Designing an antibody Fv against a Butyricicoccus S-layer homology protein

The target is an S-layer homology domain-containing protein from Butyricicoccus sp. AM05-1, or possibly one domain of it. Its binding site is largely helical, with hydrophobic and charged residues.

Target sequence: MTPYPRQWAKRKGHLRFPFLFELLPFPNITREQLAAMLYRYAGEPDGVADLSAYTDAGSVSAYAEKAVQWCVKNGILTGKTSSTLAPKATATRAECAAMLQRFAAL

Starting Fv: VH: QVQLQQPGAEVVKPGASVRLSCKASGYTSKLHVSNWVKQRPGQGLEWIGNIVPFFGYVNHNEKFKSKATLTADTSSSTAYMQLSSLTSDDSAVYYCARQTILEPDLEYWGQGTTLTVSS VL: DVQMTQSPASLSVSVGETVTITCRASENIDESLAWYQQKQGKSPQLLVYAADDLAAGVPSRFSGSGSGTQYSLKINSLQSEDFGSYYCQHNFRLTLTFGSGTKLEIK

Predicted structure:
């Protein structure tokens, strides 16, 4: 819901975040890893979501279960498709920026 | 709208340390990054370093790594830079400037603190 | 670290002329470049970000361009209020480097 910052909207599909990607601890951060980082920064707040609509919810790593649920509940992490979360997939640069923007907007 | 407030001037003796402050007011992002910039009279801009509170990182220009210590107090929205072992070469205007992680351009600038290192 | 080579160091030009300032990076910075204007005795102000996007309130006579390692700032139809110093800066890495600056003097 929160729009991209105006300075980046003019780059017309070349969303580049070199500063962000120099900061991330993993060059190929996964969607569940990023959720876990955001969750820890937030202070590990309470929050659950029903993930049963996602056929791959069982593939979420144990360390990331609470984080993924919290991020889904708050709209930070969304499905890759209508039925999958893809928690082990590498987050694209655009996905990382979008998750951070949604997190900052809370 | 973010405004960055810096003291206008500091006068210190050689060999001492000084802590410069930069207080932000107005709405700020959780993703903000504070930068420090040096400018000697008649000279260009030199980047000193930045602090990224979201990730807890400090990055320095190598030239300033032993000279400058960067900290932040998020509860007071204030960034600090301590300069140690001051010499006359440290006499300059010091600006703070802000970016965000996603928008790394220095959009907001303080008015600068003029530091004079004098006997 | 990425090195920035800015030229010229100074220019003396008349109102109404067109000015181009250049900045060369030591490696590809993927358009992660900003331009700042600093008037005498004032803080720098952002003019251009992302190589070619104008900051809010910047007149359309300013334009940025470039890619890879080569970047330019152009000022069309120079006005008297445009004098001052201009700096490029990359933000491609966690460390940031300014160009050496260009002093623009109006006759």
């Amino acid at each position: 819901m929160t729009p991209y910052p105006r300075q980046w909207a003019k780059r017309k599909g070349h969303l580049r975040f070199p500063f962000l990607f120099e900061l991330l601890p993993f060059p190929n951060i996964t969607r569940e890893q990023l959720a876990a980082m955001l969750y820890r920064y937030a202070g590990e707040p309470d929050g659950v979501a029903d993930l049963s609509a996602y056929t791959d919810a069982g593939s979420v790593s144990a360390y990331a279960e609470k984080a993924v649920q919290w991020c889904v509940k708050n709209g930070i992490l969304t499905g890759k498709t209508s039925s999958t979360l893809a928690p082990k997939a590498t987050a694209t640069r655009a996905e990382c920026a979008a998750m951070l923007q949604r997190f900052a907007a809370l | 709208q973010v405004q960055l407030q810096q003291p206008g001037a500091e006068v210190v003796k050689p060999g001492a340390s000084v802590r410069l402050s930069c207080k932000a007011s107005g709405y700020t992002s959780k993703l903000h990054v504070s930068n420090w910039v040096k400018q000697r009279p008649g000279q260009g801009l030199e980047w000193i370093g930045n602090i990224v509170p979201f990730f807890g990182y400090v990055n320095h220009n190598e030239k300033f790594k032993s000279k400058a210590t960067l900290t932040a107090d998020t509860s007071s929205s204030t960034a600090y830079m301590q300069l140690s072992s001051l010499t006359s070469d440290d006499s300059a205007v010091y600006y703070c400037a802000r970016q965000t992680i996603l928008e790394p351009d220095l959009e907001y600038w303080g008015q600068g603190t003029t530091l004079t290192v004098s006997s | 670290d990425v090195q920035m080579t800015q030229s010229p160091a100074s220019l003396s030009v008349s109102v109404g002329e067109t000015v181009t300032i250049t900045c060369r990076a030591s490696e590809n910075i993927d358009e992660s470049l900003a331009w700042y204007q600093q008037k005498q005795g004032k803080s720098p102000q952002l003019l251009v970000y992302a190589a070619d996007d104008l900051a809010a309130g910047v007149p359309s006579r300013f334009s940025g361009s470039g890619s890879g390692t080569q970047y330019s700032l152009k000022i069309n139809s120079l006005q008297s209020e445009d004098f001052g110093s201009y700096y490029c800066q990359h933000n491609f890495r966690l460390t940031l480097t300014f160009g050496s600056g260009t002093k623009l003097e109006i006759k």

Binder residues are marked VH or VL and numbered sequentially along each chain. All structures and binding effects here come from computation, not measurement. Each candidate is built on, and compared with, the incumbent, the best design so far.

With VH I101T and VL A50I, does the binder become less sticky?

Result: Yes, far less by prediction, so the starting design stays. VH Ile101 rests against target Phe19, Leu20 and Leu23, while VL Ala50 grazes target Arg11. The candidate has no reliable pose. Polar threonine may cover that hydrophobic patch poorly, or the new isoleucine may crowd the arginine.

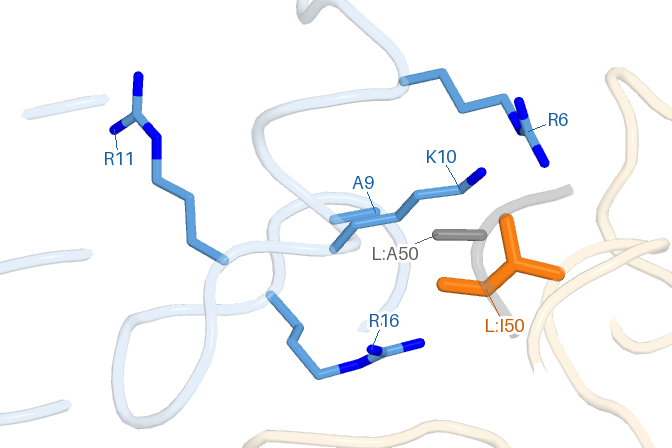
VL A50I near target Lys10 and Arg11, with the old side chain gray, the new one orange and target residues blue. Each close-up shows one of several predicted models, with close polar atoms joined by dashes; a bond that most other predictions lack is treated as absent in the text.

Which way do VL E31G and VL R93Y shift affinity?

Result: Predicted affinity drops steeply, and both swaps are discarded. VL Arg93 forms a salt bridge with target Glu22, and VL Glu31 brushes target Arg11. Tyrosine cannot keep that charge pair, a possible cause, though the new pose is too uncertain to tell.

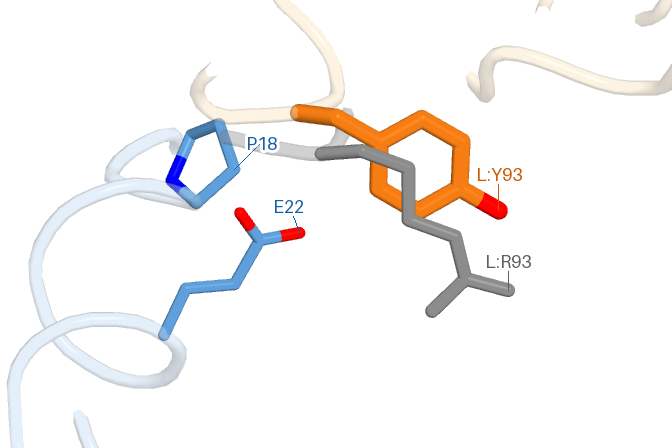
VL R93Y beside target Pro18 and Glu22.

Do VH Y27K and VH F54Y raise, lower or preserve binding?

Result: They greatly lower modelled binding and are not kept. VH Tyr27 only skims target Ala104, but VH Phe54 sits among target Leu38, Tyr41, Leu100 and Phe103. A hydroxyl could be costly to bury there, although no dependable pose emerges and the lysine may share the blame.

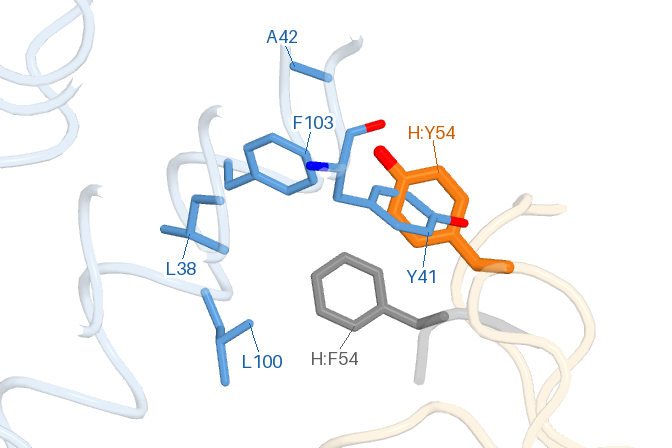
VH F54Y, laid onto the earlier pose, among target Leu38, Tyr41, Leu100 and Phe103.

After VH F55L and VH P104N, does the binder attach better?

Result: No, it is predicted to attach less well, and the incumbent stands. VH Phe55 covers target Leu23, Leu24 and Met37, whereas leucine reaches only Leu23. VH position 104 trades target Phe19 for Pro18. Despite some gains elsewhere, thinner hydrophobic coverage plausibly explains the decline.

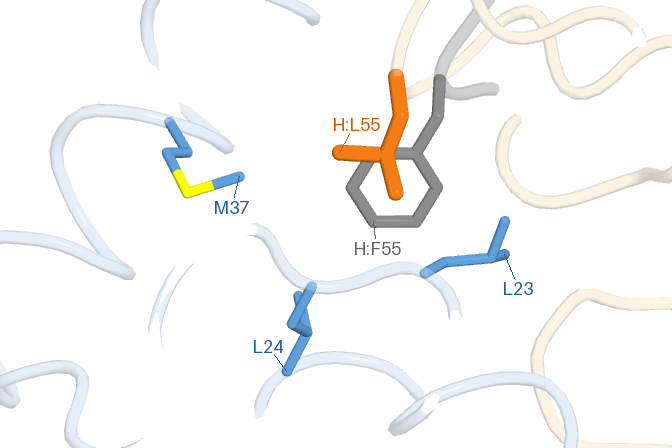
VH F55L with target Leu23, Leu24 and Met37.

Could VH F54I and VL D53E boost binding?

Result: Yes, computed binding improves, making this the incumbent. VH Ile54 keeps the phenylalanine's contacts with target Tyr41 and Phe103 but gives up Leu38 and Leu100. VL Glu53 lies against target Lys10, as the aspartate does. The contacts alone do not explain the gain; a compact hydrophobe or a longer acid may fit more comfortably.

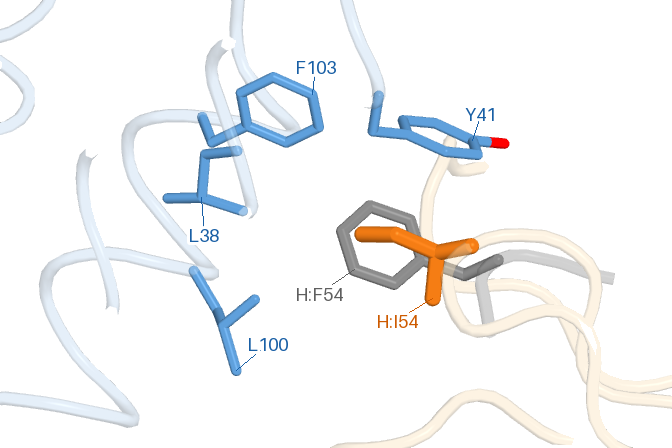
VH F54I among target Leu38, Tyr41, Leu100 and Phe103.

With VH L31G and VL S32N, does the binder lose stickiness?

Result: Yes, the predicted loss is large, and neither swap survives. VH Leu31 presses on target Leu100 and Ala104, while VL Ser32 hardly meets target Pro18. The candidate cannot be placed reliably, perhaps because glycine removes a hydrophobic anchor and loosens CDR-H1.

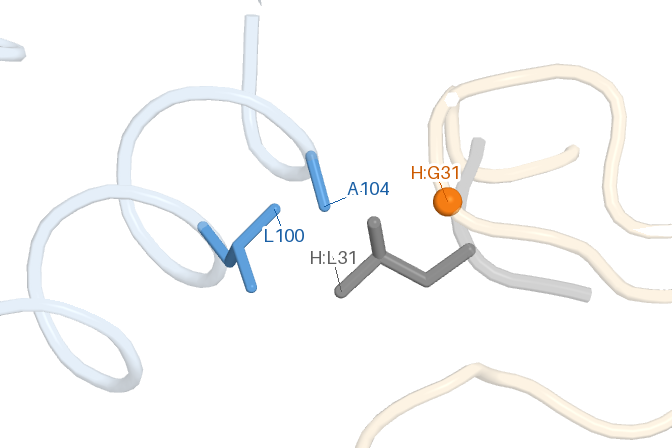
VH L31G beside target Leu100 and Ala104.

In which direction do VH P104L and VL Y49H move affinity?

Result: Downward in the model, so the incumbent remains. VH position 104 still meets target Phe19, but histidine loses the contact of VL framework residue Tyr49 with target Arg6. VH Leu102 also leaves target Phe17 and Leu20, suggesting that proline may help shape CDR-H3.

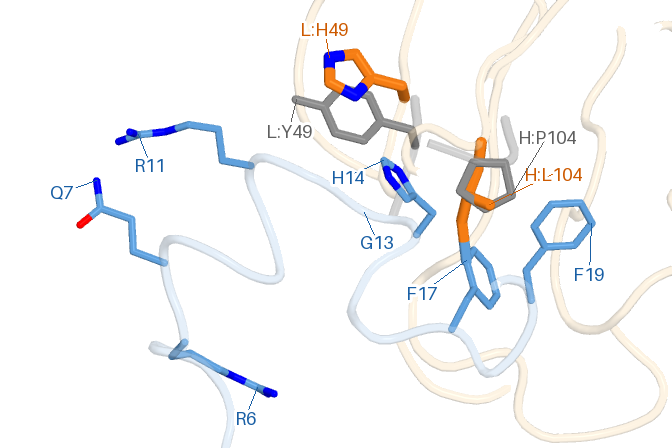
VH P104L and VL Y49H with target Arg6, Phe17 and Phe19.

Is binding raised, lowered or preserved by VH Y57Q and VL E53Y?

Result: Predicted binding is roughly preserved, and the incumbent is retained. VH position 57 goes from resting on target Leu23 to grazing it, and VL position 53 lets go of target Lys10. Neither contact appears essential.

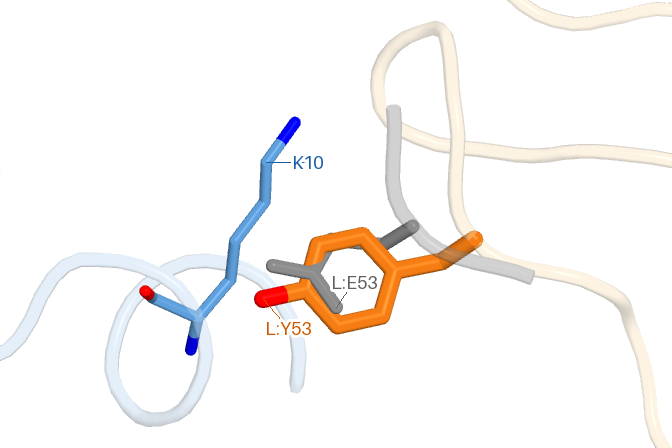
VL E53Y near target Lys10.

Does the binder attach better after VH Q99N and VH L102F?

Result: Yes, it is expected to, and both swaps carry forward. VH Phe102 keeps the leucine's contacts with target Pro5, Phe17, Leu20 and Gln101, and exchanges Ala97 for Leu100. The shorter VH Asn99 largely withdraws from target Phe19, while the backbone of VH Lys30 gains a hydrogen bond to target Tyr41. The aromatic ring may fill the hydrophobic surface better, but neither swap is tested alone.

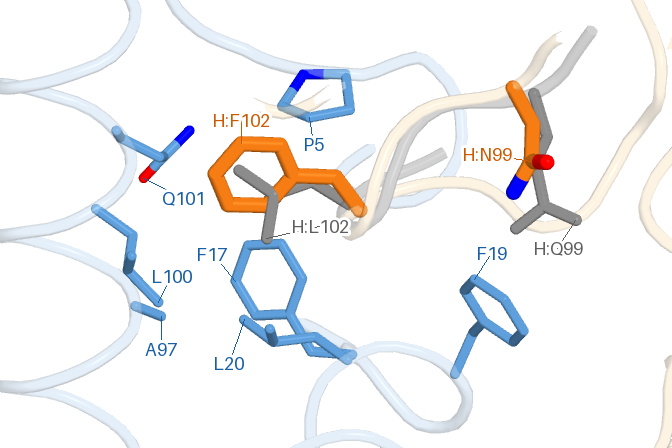
VH L102F and VH Q99N with target Phe17, Phe19, Leu20 and Leu100.

Might VH S29F and VH E107K strengthen binding?

Result: No, modelled binding weakens sharply, and the pair is dropped. VH position 29 has no steady target contact before or after. VH Glu107 forms a salt bridge with target Arg6, which lysine loses and may replace with repulsion. VL Tyr49 also parts from that arginine.

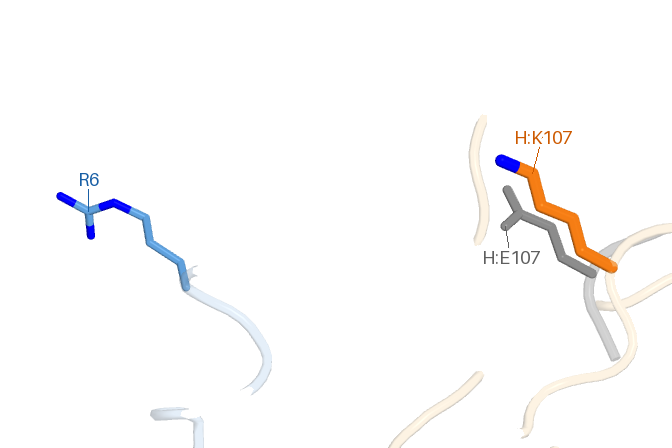
VH E107K near target Arg6.

Do VH S29F, VH D105E and VL A55E make the binder less sticky?

Result: Yes, much less in the prediction, so the incumbent holds. Of the original residues, only VH Asp105 steadily engages the target, through a salt bridge with Arg6. No trustworthy pose results. Glutamate's extra length may spoil that pairing, but VH S29F recurs from the previous candidate and could instead disturb CDR-H1.

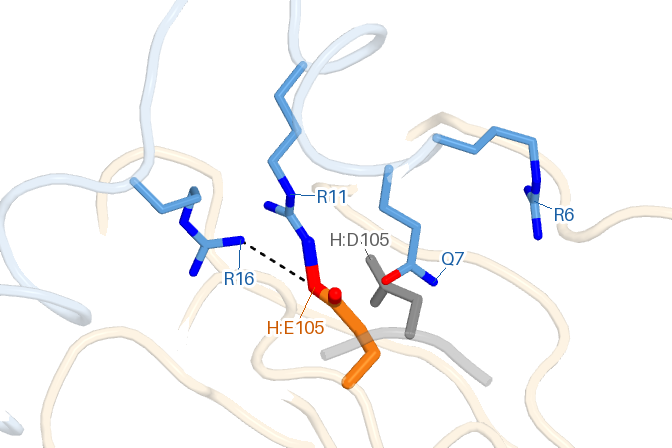
VH D105E with target Arg6, Gln7, Arg11 and Arg16.

Which way does affinity go with VH Y57S and VH T100N?

Result: Neither way; computed affinity is about level, and the swaps are left behind. Serine gives up the hydrogen bond from VH Tyr57 to the target Leu23 backbone, along with packing against Leu23 and Pro25. VH position 100 stays at the fringe of target Phe19. Again, the tyrosine seems dispensable.

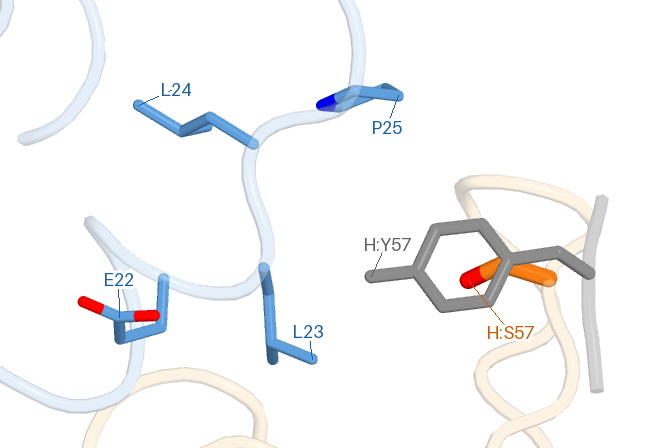
VH Y57S beside target Leu23 and Pro25.

Do VH Y27R, VH I54Y and VH F102L raise, lower or preserve binding?

Result: They lower predicted binding severely and are rejected. VH Tyr27 just brushes target Met1, VH Ile54 lies against target Met37 and Tyr41, and VH Phe102 spans the patch around target Leu20 and Leu100. The new pose is unreliable. Earlier incumbents accept VH Leu102, so suspicion falls more on the other swaps. Both candidates with VH Tyr54 also put a positive charge at VH position 27, leaving those effects entangled.

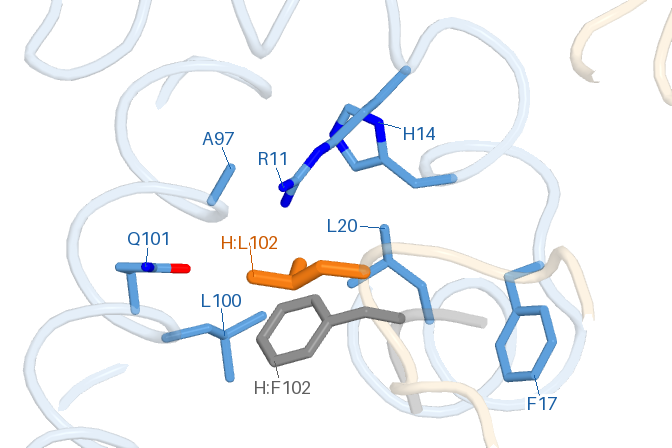
VH F102L among target Phe17, Leu20, Leu100 and Gln101.

After VH H32P, VL A50S and VL A55E, is attachment better than before?

Result: Yes, modelled attachment improves, and this becomes the incumbent. VH Pro32 grazes target Tyr41, where histidine has no steady contact. VL position 50 trades a backbone hydrogen bond to target Arg11 for a light touch on Lys10, and VL position 55 stays out of contact. The pose shifts: VH Leu31 gains target Tyr41 and VH Phe102 gains target Ala104, while VL Asp30 loses its salt bridge with target Arg16. The benefit may come from this reseating, with no single swap clearly responsible.

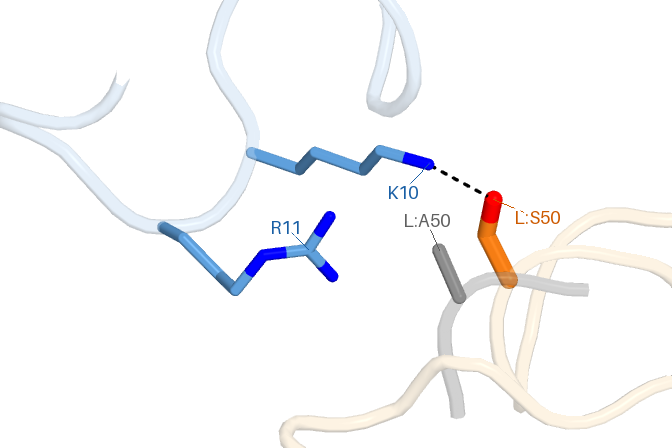
VL A50S near target Lys10 and Arg11.

Could VH L31Y, VH P32L and VH T100S boost binding?

Result: No, predicted binding falls a long way, and the incumbent stays. VH Leu31 nestles among target Tyr41, Leu100, Phe103 and Ala104, whereas tyrosine meets Arg40 in a shifted pose. VH Leu32 loses touch with the target, VH Ser100 still grazes target Phe19, and VH Ile54 leaves target Met37 and Tyr41. Tyrosine may be too bulky, or losing proline may reshape the loop.

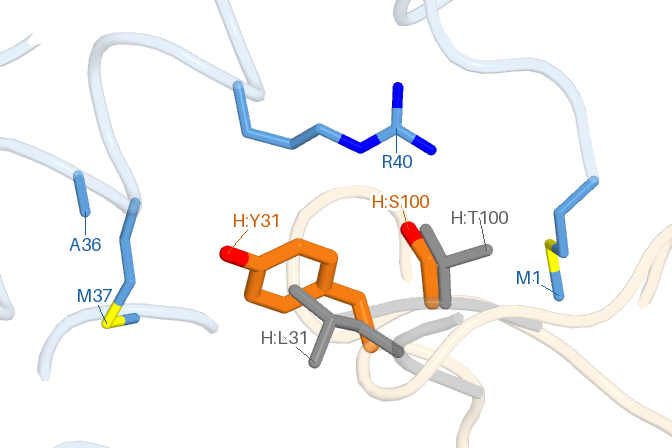
VH L31Y and VH T100S, with the old binder laid onto the new pose, near target Met37 and Arg40.

The best design overall carries VH H32P, F54I, Q99N and L102F with VL A50S, D53E and A55E. It is predicted to bind far better than the start, with a confidently modelled interface.

Final Fv: VH: QVQLQQPGAEVVKPGASVRLSCKASGYTSKLPVSNWVKQRPGQGLEWIGNIVPIFGYVNHNEKFKSKATLTADTSSSTAYMQLSSLTSDDSAVYYCARNTIFEPDLEYWGQGTTLTVSS VL: DVQMTQSPASLSVSVGETVTITCRASENIDESLAWYQQKQGKSPQLLVYSADELEAGVPSRFSGSGSGTQYSLKINSLQSEDFGSYYCQHNFRLTLTFGSGTKLEIK

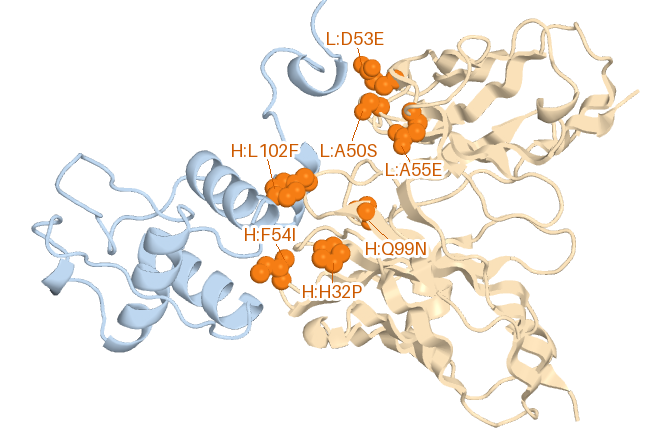
The final complex, with the target pale blue, the binder pale orange and side chains that differ from the start as orange spheres.

What does this target want from a binder?

The predictions favor hydrophobic coverage, mostly from VH. Leu31 and Ile54 of VH supply aliphatic side chains around target Tyr41. VH Phe55 spreads an aromatic ring over target Leu23 through Phe26 and Met37, VH Ile101 and Phe102 cover target Leu20 and Leu100, and VH Pro104 meets target Phe19. VL Leu94 adds packing at target Glu22 and Leu23. Acidic partners suit target Arg6, a role filled in the final pose by VL Glu31 and Asp52. VH position 57 and VL position 53 appear more forgiving.

Because swaps come in groups, the cautions are inferences. The predictions disfavor candidates with glycine or tyrosine at VH 31, tyrosine at VH 54, smaller side chains at VH 55 or 101, or a replacement for VH Pro104. They also argue against phenylalanine at VH 29, positive charge at VH 27 or 107, and removing the charges of VL Glu31 and Arg93 together.